Design review of a minibinder against the arsenic resistance regulator ArsR

This site on ArsR, a bacterial transcriptional regulator of arsenic resistance, posed a problem of mixed chemistry. Its helices, strands and loops placed nonpolar surfaces beside basic side chains and polar groups, so a binder had to cover the former without stranding the latter away from water.

Target sequence: MKKQEAVSMFDALASELRLDIVKLLVRFGEDGLVAGEIGSQLNIPPTNLSFHLKALAHSGLIYAEQEGRFQRYRANTSALMGLVDYLMEECCAQQTKLKTNACEPSRQKL

Starting design, a 93-residue minibinder: LRLLERFLRRFSPRDRRRIRRRFRRREGRRLLRSPRFRRYLDRNEDEFLRAAEDAFEVQFNPDDLDDLDDEEIEQIVRLFEDTLEYFRRLARR

Predicted complex (target, then binder):
């Protein structure tokens, strides 16, 4: 992952609503959700939701697939894990010298 | 409403009638009883349509709109109403 890609993803995550959307889609995994379901569960009006879904999709944190006449959204878990790995890459390189739990693979619970 | 007819242009004549009929029975029609709000929408017509169309394109595949079912009609009407409510809040500022 490049620094420029990581910055783009963090910019997209810098919103309470966009964080909620990403976490919701992570929870639904491979099933994903159509936009109407996302809005209903998070109580986000469609006009506001469209702006947030476009921002998240542009960053690569979520993606849409056409499902008949609807668009179904899923979290890009590989991108999310790549972002975590990008932040932690130097911490794990020094793990033999550090006596902390910061480098433990807690992200397996994602 | 001129805005509704512009929004409906992408649908078949049958589905336009179904959407129009459903909208007229709902709370969204009540929002348009305000002359001040109607004038606000007239001054902001392009902005409104851009927002409604963006919300539509995020939710639906624009290339697969034949023979909408009742649930899909409901979703489209709700989308248009939520855009009206969004602009009503802007108009009150």
């Amino acid at each position: 992952m490049k620094k420029q890609e990581a910055v783009s993803m963090f910019d997209a995550l810098a919103s309470e609503l966009r964080l909620d959307i990403v976490k919701l889609l992570v929870r639904f995994g491979e099933d994903g959700l159509v936009a109407g379901e996302i809005g209903s569960q998070l109580n986000i009006p469609p006009t506001n939701l469209s702006f947030h879904l476009k921002a998240l999709a542009h960053s690569g944190l979520i993606y849409a697939e056409q499902e008949g006449r609807f668009q179904r959204y899923r979290a890009n878990t590989s991108a999310l894990m790549g972002l975590v790995d990008y932040l932690m890459e130097e911490c794990c390189a020094q793990q033999t010298k550090l006596k902390t739990n910061a480098c433990e693979p807690s992200r397996q619970k994602l | 409403l001129r805005l509704l007819e512009r929004f409906l242009r992408r649908f078949s004549p049958r589905d336009r009638r179904r959407i129009r009929r459903r909208f007229r029975r709902r709370e969204g029609r009540r929002l348009l009883r305000s002359p001040r709000f109607r004038r606000y929408l007239d001054r902001n017509e392009d902005e409104f349509l851009r927002a409604a169309e963006d919300a539509f394109e995020v939710q639906f595949n624009p290339d697969d709109l034949d023979d909408l079912d009742d649930e899909e009609i409901e979703q489209i009407v709700r989308l248009f109403e939520d855009t009206l409510e969004y602009f009503r809040r802007l108009a009150r500022r």

None of these binders was made or assayed; all structures and binding effects were computed. In each trial, a script mutated the best binder so far, called the reference.

Trial 1. Judged against the reference, p.Phe60Lys conferred greatly diminished predicted binding. The binder's Phe60, in the loop after helix 4, had rested against the target's Arg69 and Phe70, whereas the lysine variant could not be placed reliably. Losing the ring and bringing a positive charge near an arginine were both plausible costs.

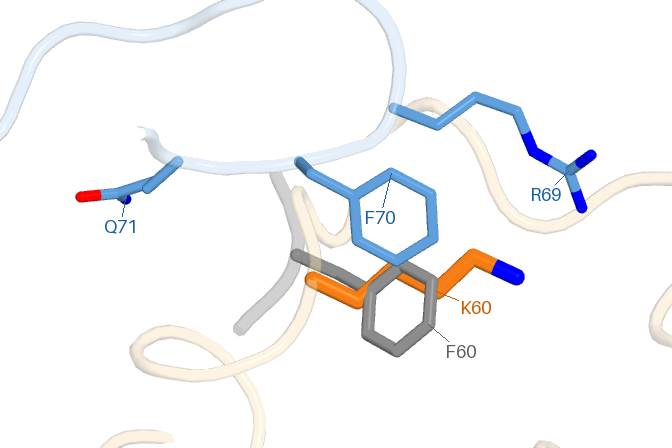
The p.Phe60Lys site, with the old side chain in gray, the new one in orange and the target's Arg69, Phe70 and Gln71 in blue. These views use one predicted model apiece and draw its polar contacts as dashes; the text goes by what most predictions agree on, which may be fewer bonds.

Trial 2. After p.Phe60Ser, the binder showed a large loss in predicted affinity relative to the reference. No dependable bound arrangement emerged. Since serine is uncharged, the result suggested that removing the ring from the target's Arg69 and Phe70 was costly even without repulsion.

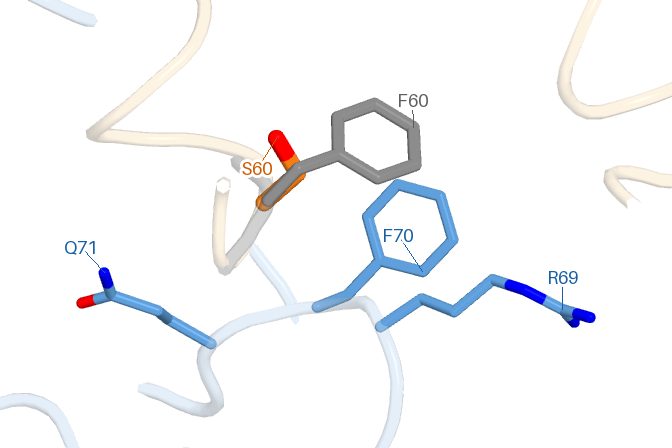
Mutation p.Phe60Ser beside the target's Arg69, Phe70 and Gln71.

Trial 3. The p.Ala55Lys variant was predicted to bind far more weakly than the reference. Ala55, in binder helix 4, had only grazed the target's Pro46, Thr47 and Ser50, and with lysine the binder's placement became uncertain. There was probably too little room for a long, charged side chain.

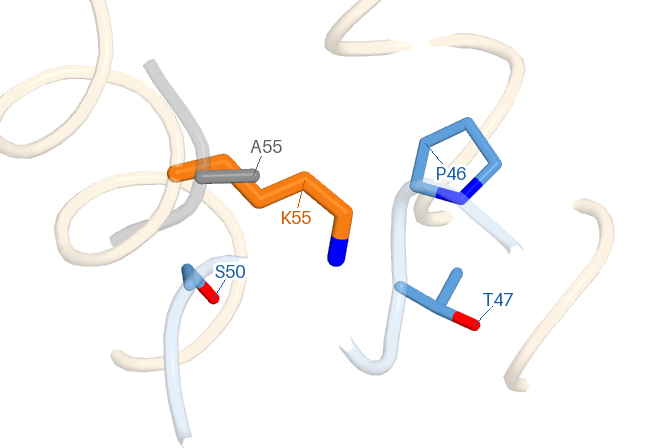
Mutation p.Ala55Lys beside the target's Pro46, Thr47 and Ser50.

Trial 4. Compared with the reference, p.Ala55Ile conferred diminished predicted binding. Alanine's light contact again gave way to an unsettled complex. Nonpolar isoleucine cost less than lysine, but together they implied that this binder position needed to stay small.

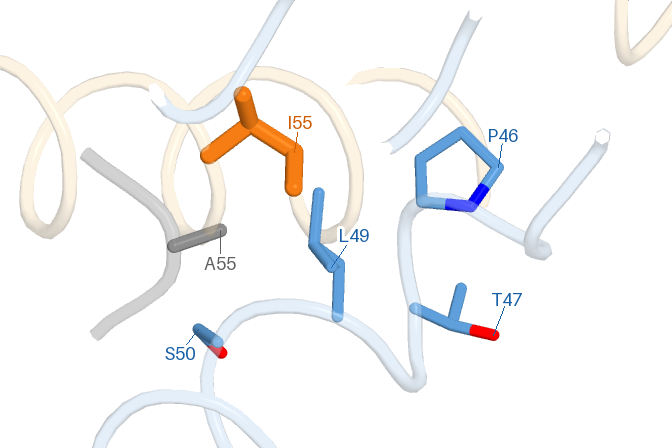
Mutation p.Ala55Ile with the target's Pro46, Thr47, Leu49 and Ser50.

Trial 5. After p.Asn61Asp, computed affinity fell below that of the reference. The binder's loop residue Asn61 had lain against the target's Gln66 and Arg69, hydrogen-bonding to Gln66 and to the backbones of Gly68 and Arg69. The variant gave no trustworthy geometry. Aspartate has a similar shape but is charged and lacks the amide's hydrogen-bond donor, which this spot may have required.

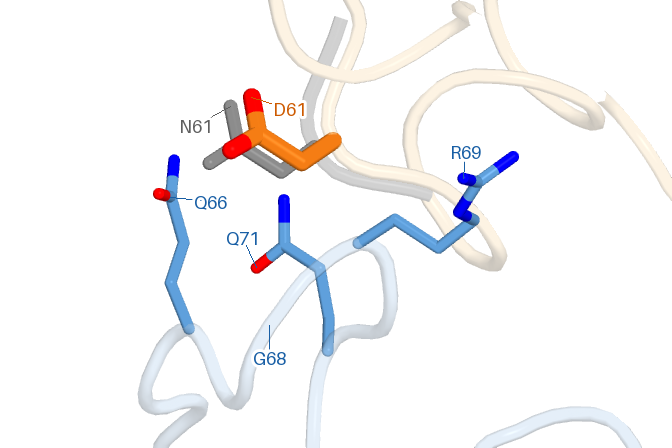
Mutation p.Asn61Asp with the target's Gln66, Gly68, Arg69 and Gln71.

Trial 6. The variant combining p.Asp64Asn and p.Leu79Ile was predicted to bind far more tightly than the reference. In the binder's loop, Asp64 had simply leaned on the target's Arg69, while Asn64 contacted both Gly68 and Arg69 and hydrogen-bonded to each. In binder helix 5, Leu79 had brushed the target's Pro46, and Ile79 brushed Thr47 as well. Further hydrogen bonds appeared from the binder's Asp67 backbone to the target's Arg69, and from the binder's Asp82 to the target's Thr47. The richer polar network was a likely cause, but neither mutation was tried alone. Both were carried forward.

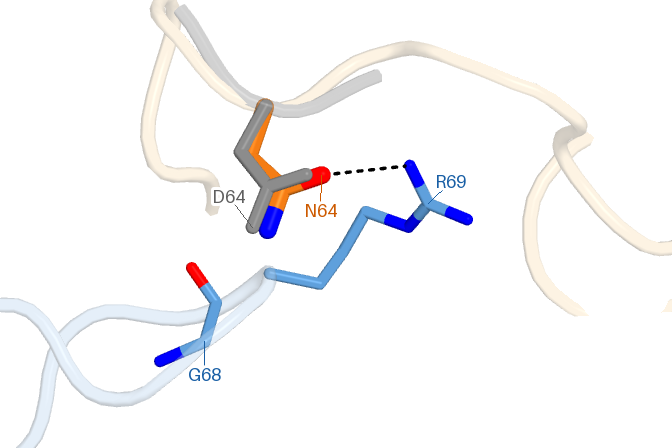
Mutation p.Asp64Asn beside the target's Gly68 and Arg69.

Trial 7. Against the new reference, p.Phe60Tyr conferred diminished modelled binding. The ring still met the target's Arg69 and Phe70, but the residue's backbone hydrogen bond to the target's Gln71 disappeared, as did that from the binder's Asp67 to the target's Arg69. Accommodating the hydroxyl may have shifted the loop.

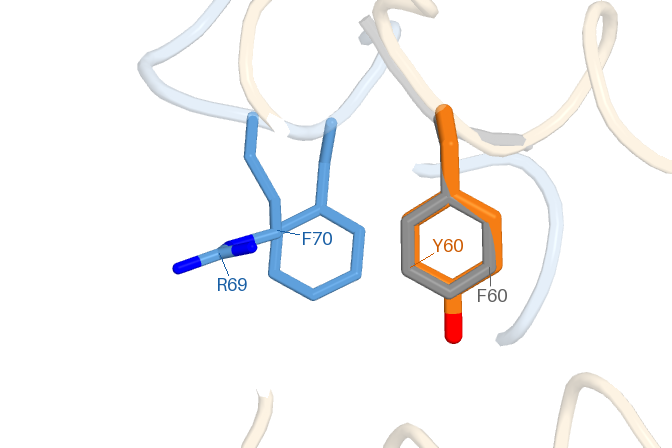
Mutation p.Phe60Tyr with the target's Arg69 and Phe70.

Trial 8. After p.Phe60Ser, now tried on the updated reference, the binder showed a large loss in predicted affinity. Phenylalanine's contacts with the target's Arg69, Phe70 and Gln71 gave way to no well-defined complex. The added hydrogen bonds nearby apparently could not substitute for the ring.

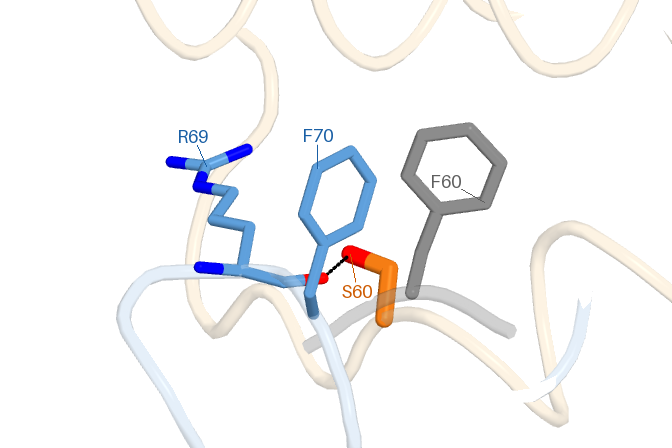
Mutation p.Phe60Ser with the target's Arg69, Phe70 and Gln71.

Trial 9. The p.Gln59Tyr variant was expected to bind more tightly than the reference. At the end of binder helix 4, Gln59 had packed only against the target's Ala35. Tyrosine also reached the target's Gly36, Pro46 and Leu49 and kept the backbone pairing with Gln71. Covering this nonpolar patch with a broad ring seemed to outweigh a lost contact between the binder's Asn64 and the target's Gly68. The mutation was kept.

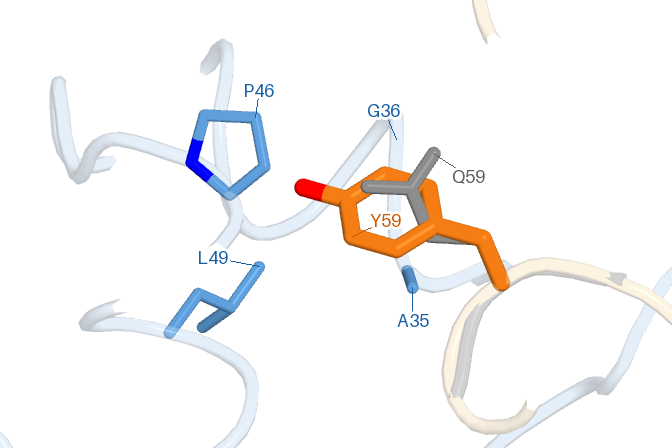
Mutation p.Gln59Tyr among the target's Ala35, Gly36, Pro46 and Leu49.

Trial 10. Judged against the reference, p.Asp82Val with p.Thr83Val conferred greatly diminished predicted binding. Both original residues, in binder helix 5, had hydrogen-bonded to the target's Thr47, and Asp82 had also touched its Pro45 and Pro46. The variant found no convincing position on the target. Valine side chains cannot form hydrogen bonds, a likely reason, although the two mutations' effects could not be separated.

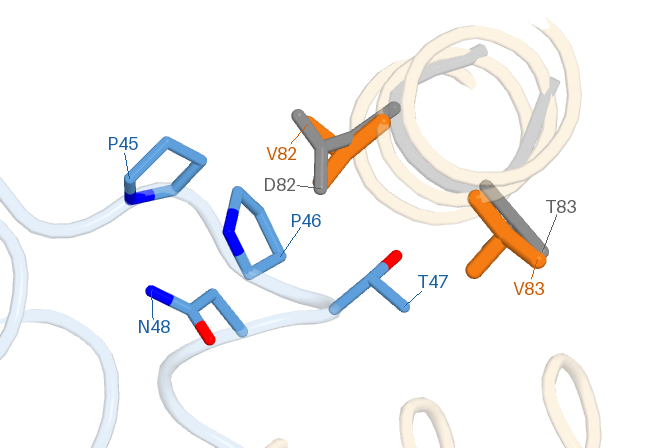
Mutations p.Asp82Val and p.Thr83Val laid onto the earlier design's pose, with the target's Pro45, Pro46, Thr47 and Asn48.

Trial 11. After p.Tyr59Ala, the binder lost predicted affinity relative to the reference. The backbone pairing with the target's Gln71 survived, but packing against its Ala35, Gly36, Pro46 and Leu49 vanished. A regained hydrogen bond from the binder's Asn64 to the target's Arg69 did not compensate, supporting the idea that the ring's coverage mattered.

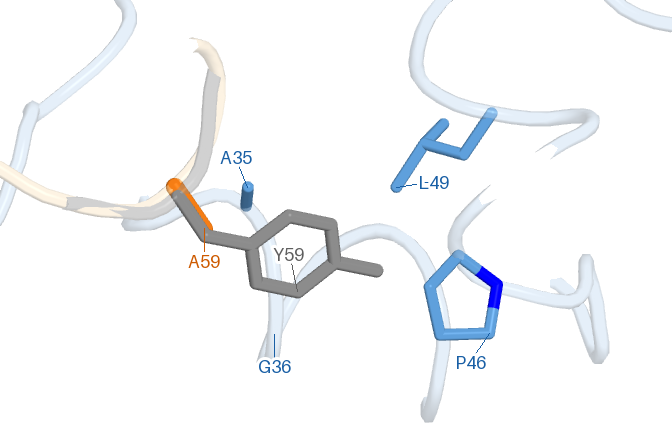
Mutation p.Tyr59Ala among the target's Ala35, Gly36, Pro46 and Leu49.

Trial 12. The p.Asp63Asn variant and the reference were predicted to bind about equally. Either side chain at this binder loop position merely skimmed the target's Gln66, so its charge appeared unimportant. The binder's Asn64 gained contacts with the target's Gly68 and Arg69 without evident benefit, and the mutation was not kept.

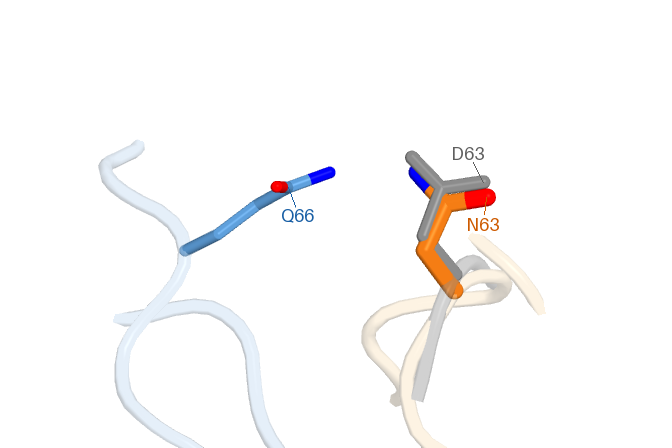
Mutation p.Asp63Asn near the target's Gln66.

Trial 13. Against the reference, which now carried Tyr59, p.Phe60Tyr again conferred diminished predicted binding. Ring packing persisted, and the backbone bond to the target's Gln71 was lost once more. The binder's Asn64 also lost hydrogen bonds to the target's Gly68 and Arg69, and the binder's Val58 left the target's Leu53. A new backbone bond from the binder's Asp54 to the target's Ser50 did not offset what looked like a disturbed loop.

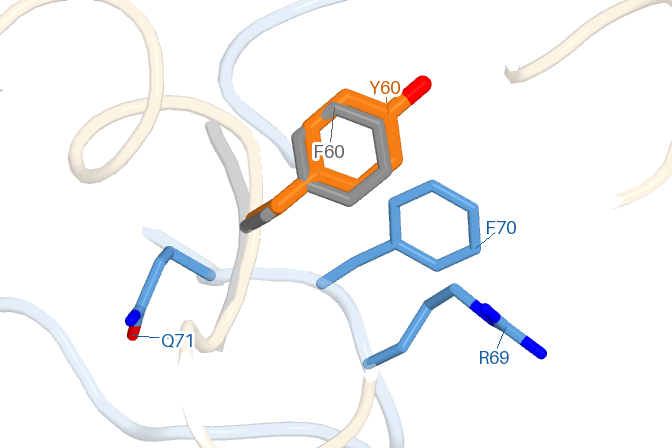
Mutation p.Phe60Tyr beside the target's Arg69, Phe70 and Gln71.

Trial 14. After p.Asp82Ser, the binder showed a gain in predicted affinity over the reference. Serine gave up the target's Pro45 but retained contact with Pro46 and hydrogen bonds to the side chain and backbone of Thr47. The binder's Thr83 and Tyr86 gained packing against the target's Thr47 and Asn48, respectively, while the binder's Ile79 drew away from Pro46. A smaller polar residue perhaps let helix 5 settle better. This variant became the reference.

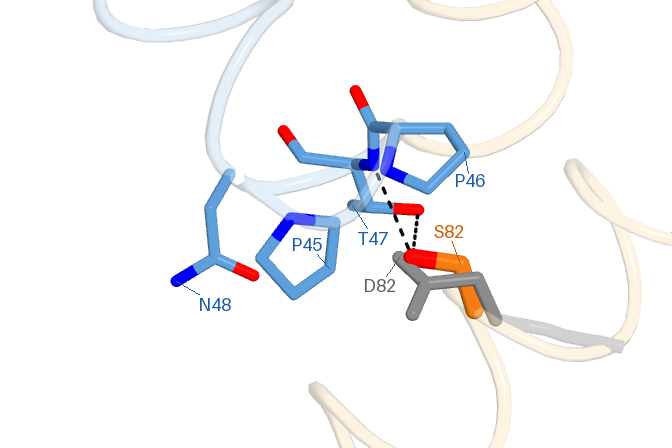
Mutation p.Asp82Ser with the target's Pro45, Pro46, Thr47 and Asn48.

Trial 15. The p.Arg24Ala variant was computed to bind about as well as the reference. Neither residue at this position in binder helix 2 made lasting contact with the target, which was consistent with the result. Arginine was retained.

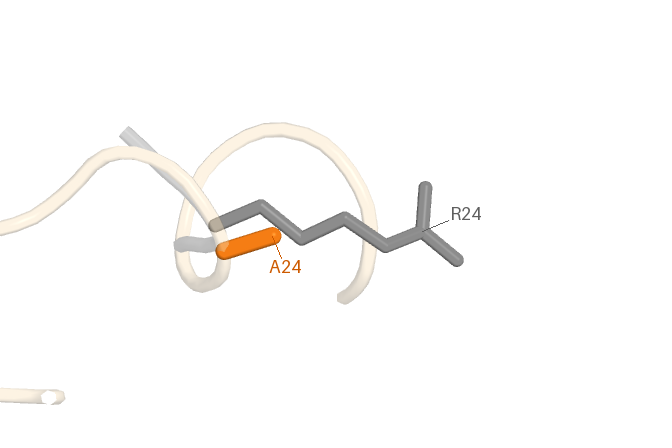
Mutation p.Arg24Ala, with no target residue near enough to draw.

Trial 16. Judged against the reference, p.Ser82Glu conferred greatly diminished predicted binding. Glutamate kept the hydrogen bonds to the target's Thr47 and added packing against Pro45 and Thr47, and the binder's Asn64 and Ile79 regained contacts. However, the binder's Thr83 no longer packed against the target's Thr47, and the binder's Tyr86 lost the target's Asn48 and Phe51. The long, charged side chain may have propped that part of the helix away.

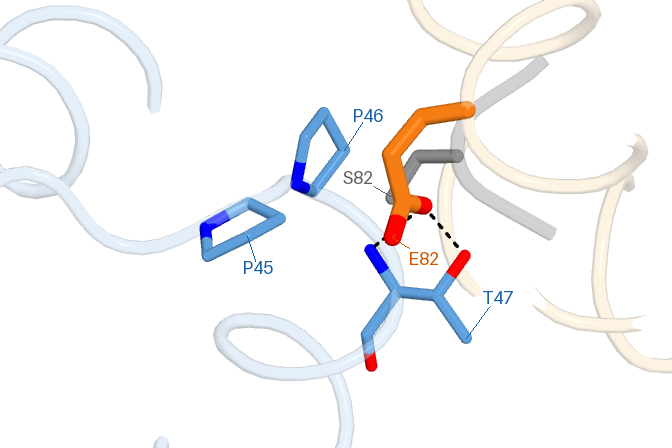
Mutation p.Ser82Glu beside the target's Pro45, Pro46 and Thr47.

The best design came from trial 14 and carried p.Gln59Tyr, p.Asp64Asn, p.Leu79Ile and p.Asp82Ser. It was predicted to bind far better than the starting design, with a confidently modelled interface.

Final sequence: LRLLERFLRRFSPRDRRRIRRRFRRREGRRLLRSPRFRRYLDRNEDEFLRAAEDAFEVYFNPDNLDDLDDEEIEQIVRIFESTLEYFRRLARR

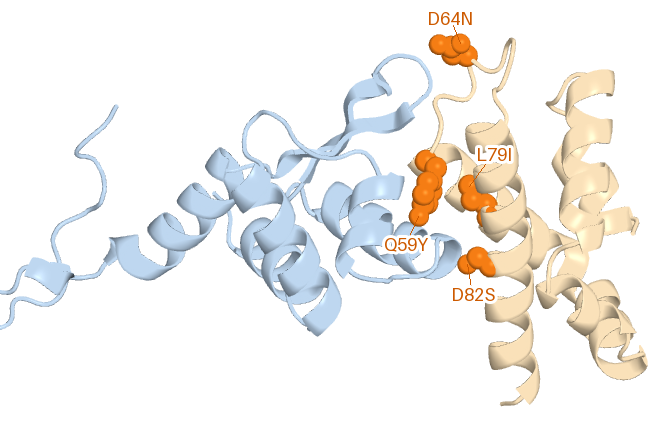
The whole final complex, with the target in pale blue, the binder in pale orange and side chains that differ from the start as orange spheres.

The predictions favored adjacent aromatic residues on the binder: Tyr59 over the target's Ala35, Gly36, Pro46 and Leu49, and Phe60 against its Arg69 and Phe70. They favored neutral amides at binder positions 61 and 64 for hydrogen bonding around the target's Gly68 and Arg69, although Asn64 was only introduced together with Ile79. Facing the target's Thr47, the best design offered small hydroxyl side chains, Ser82 and Thr83, with Tyr86 packing alongside. The binder's Val58 packing and its salt bridges from Asp54 and Glu72 to the target's Lys54 and Arg69 were present at start and finish, but these residues were never varied. On the binder, the predictions disfavored bulk at position 55, alanine at 59, lysine, serine or even tyrosine at 60, aspartate at 61, glutamate at 82, and paired valines at 82 and 83.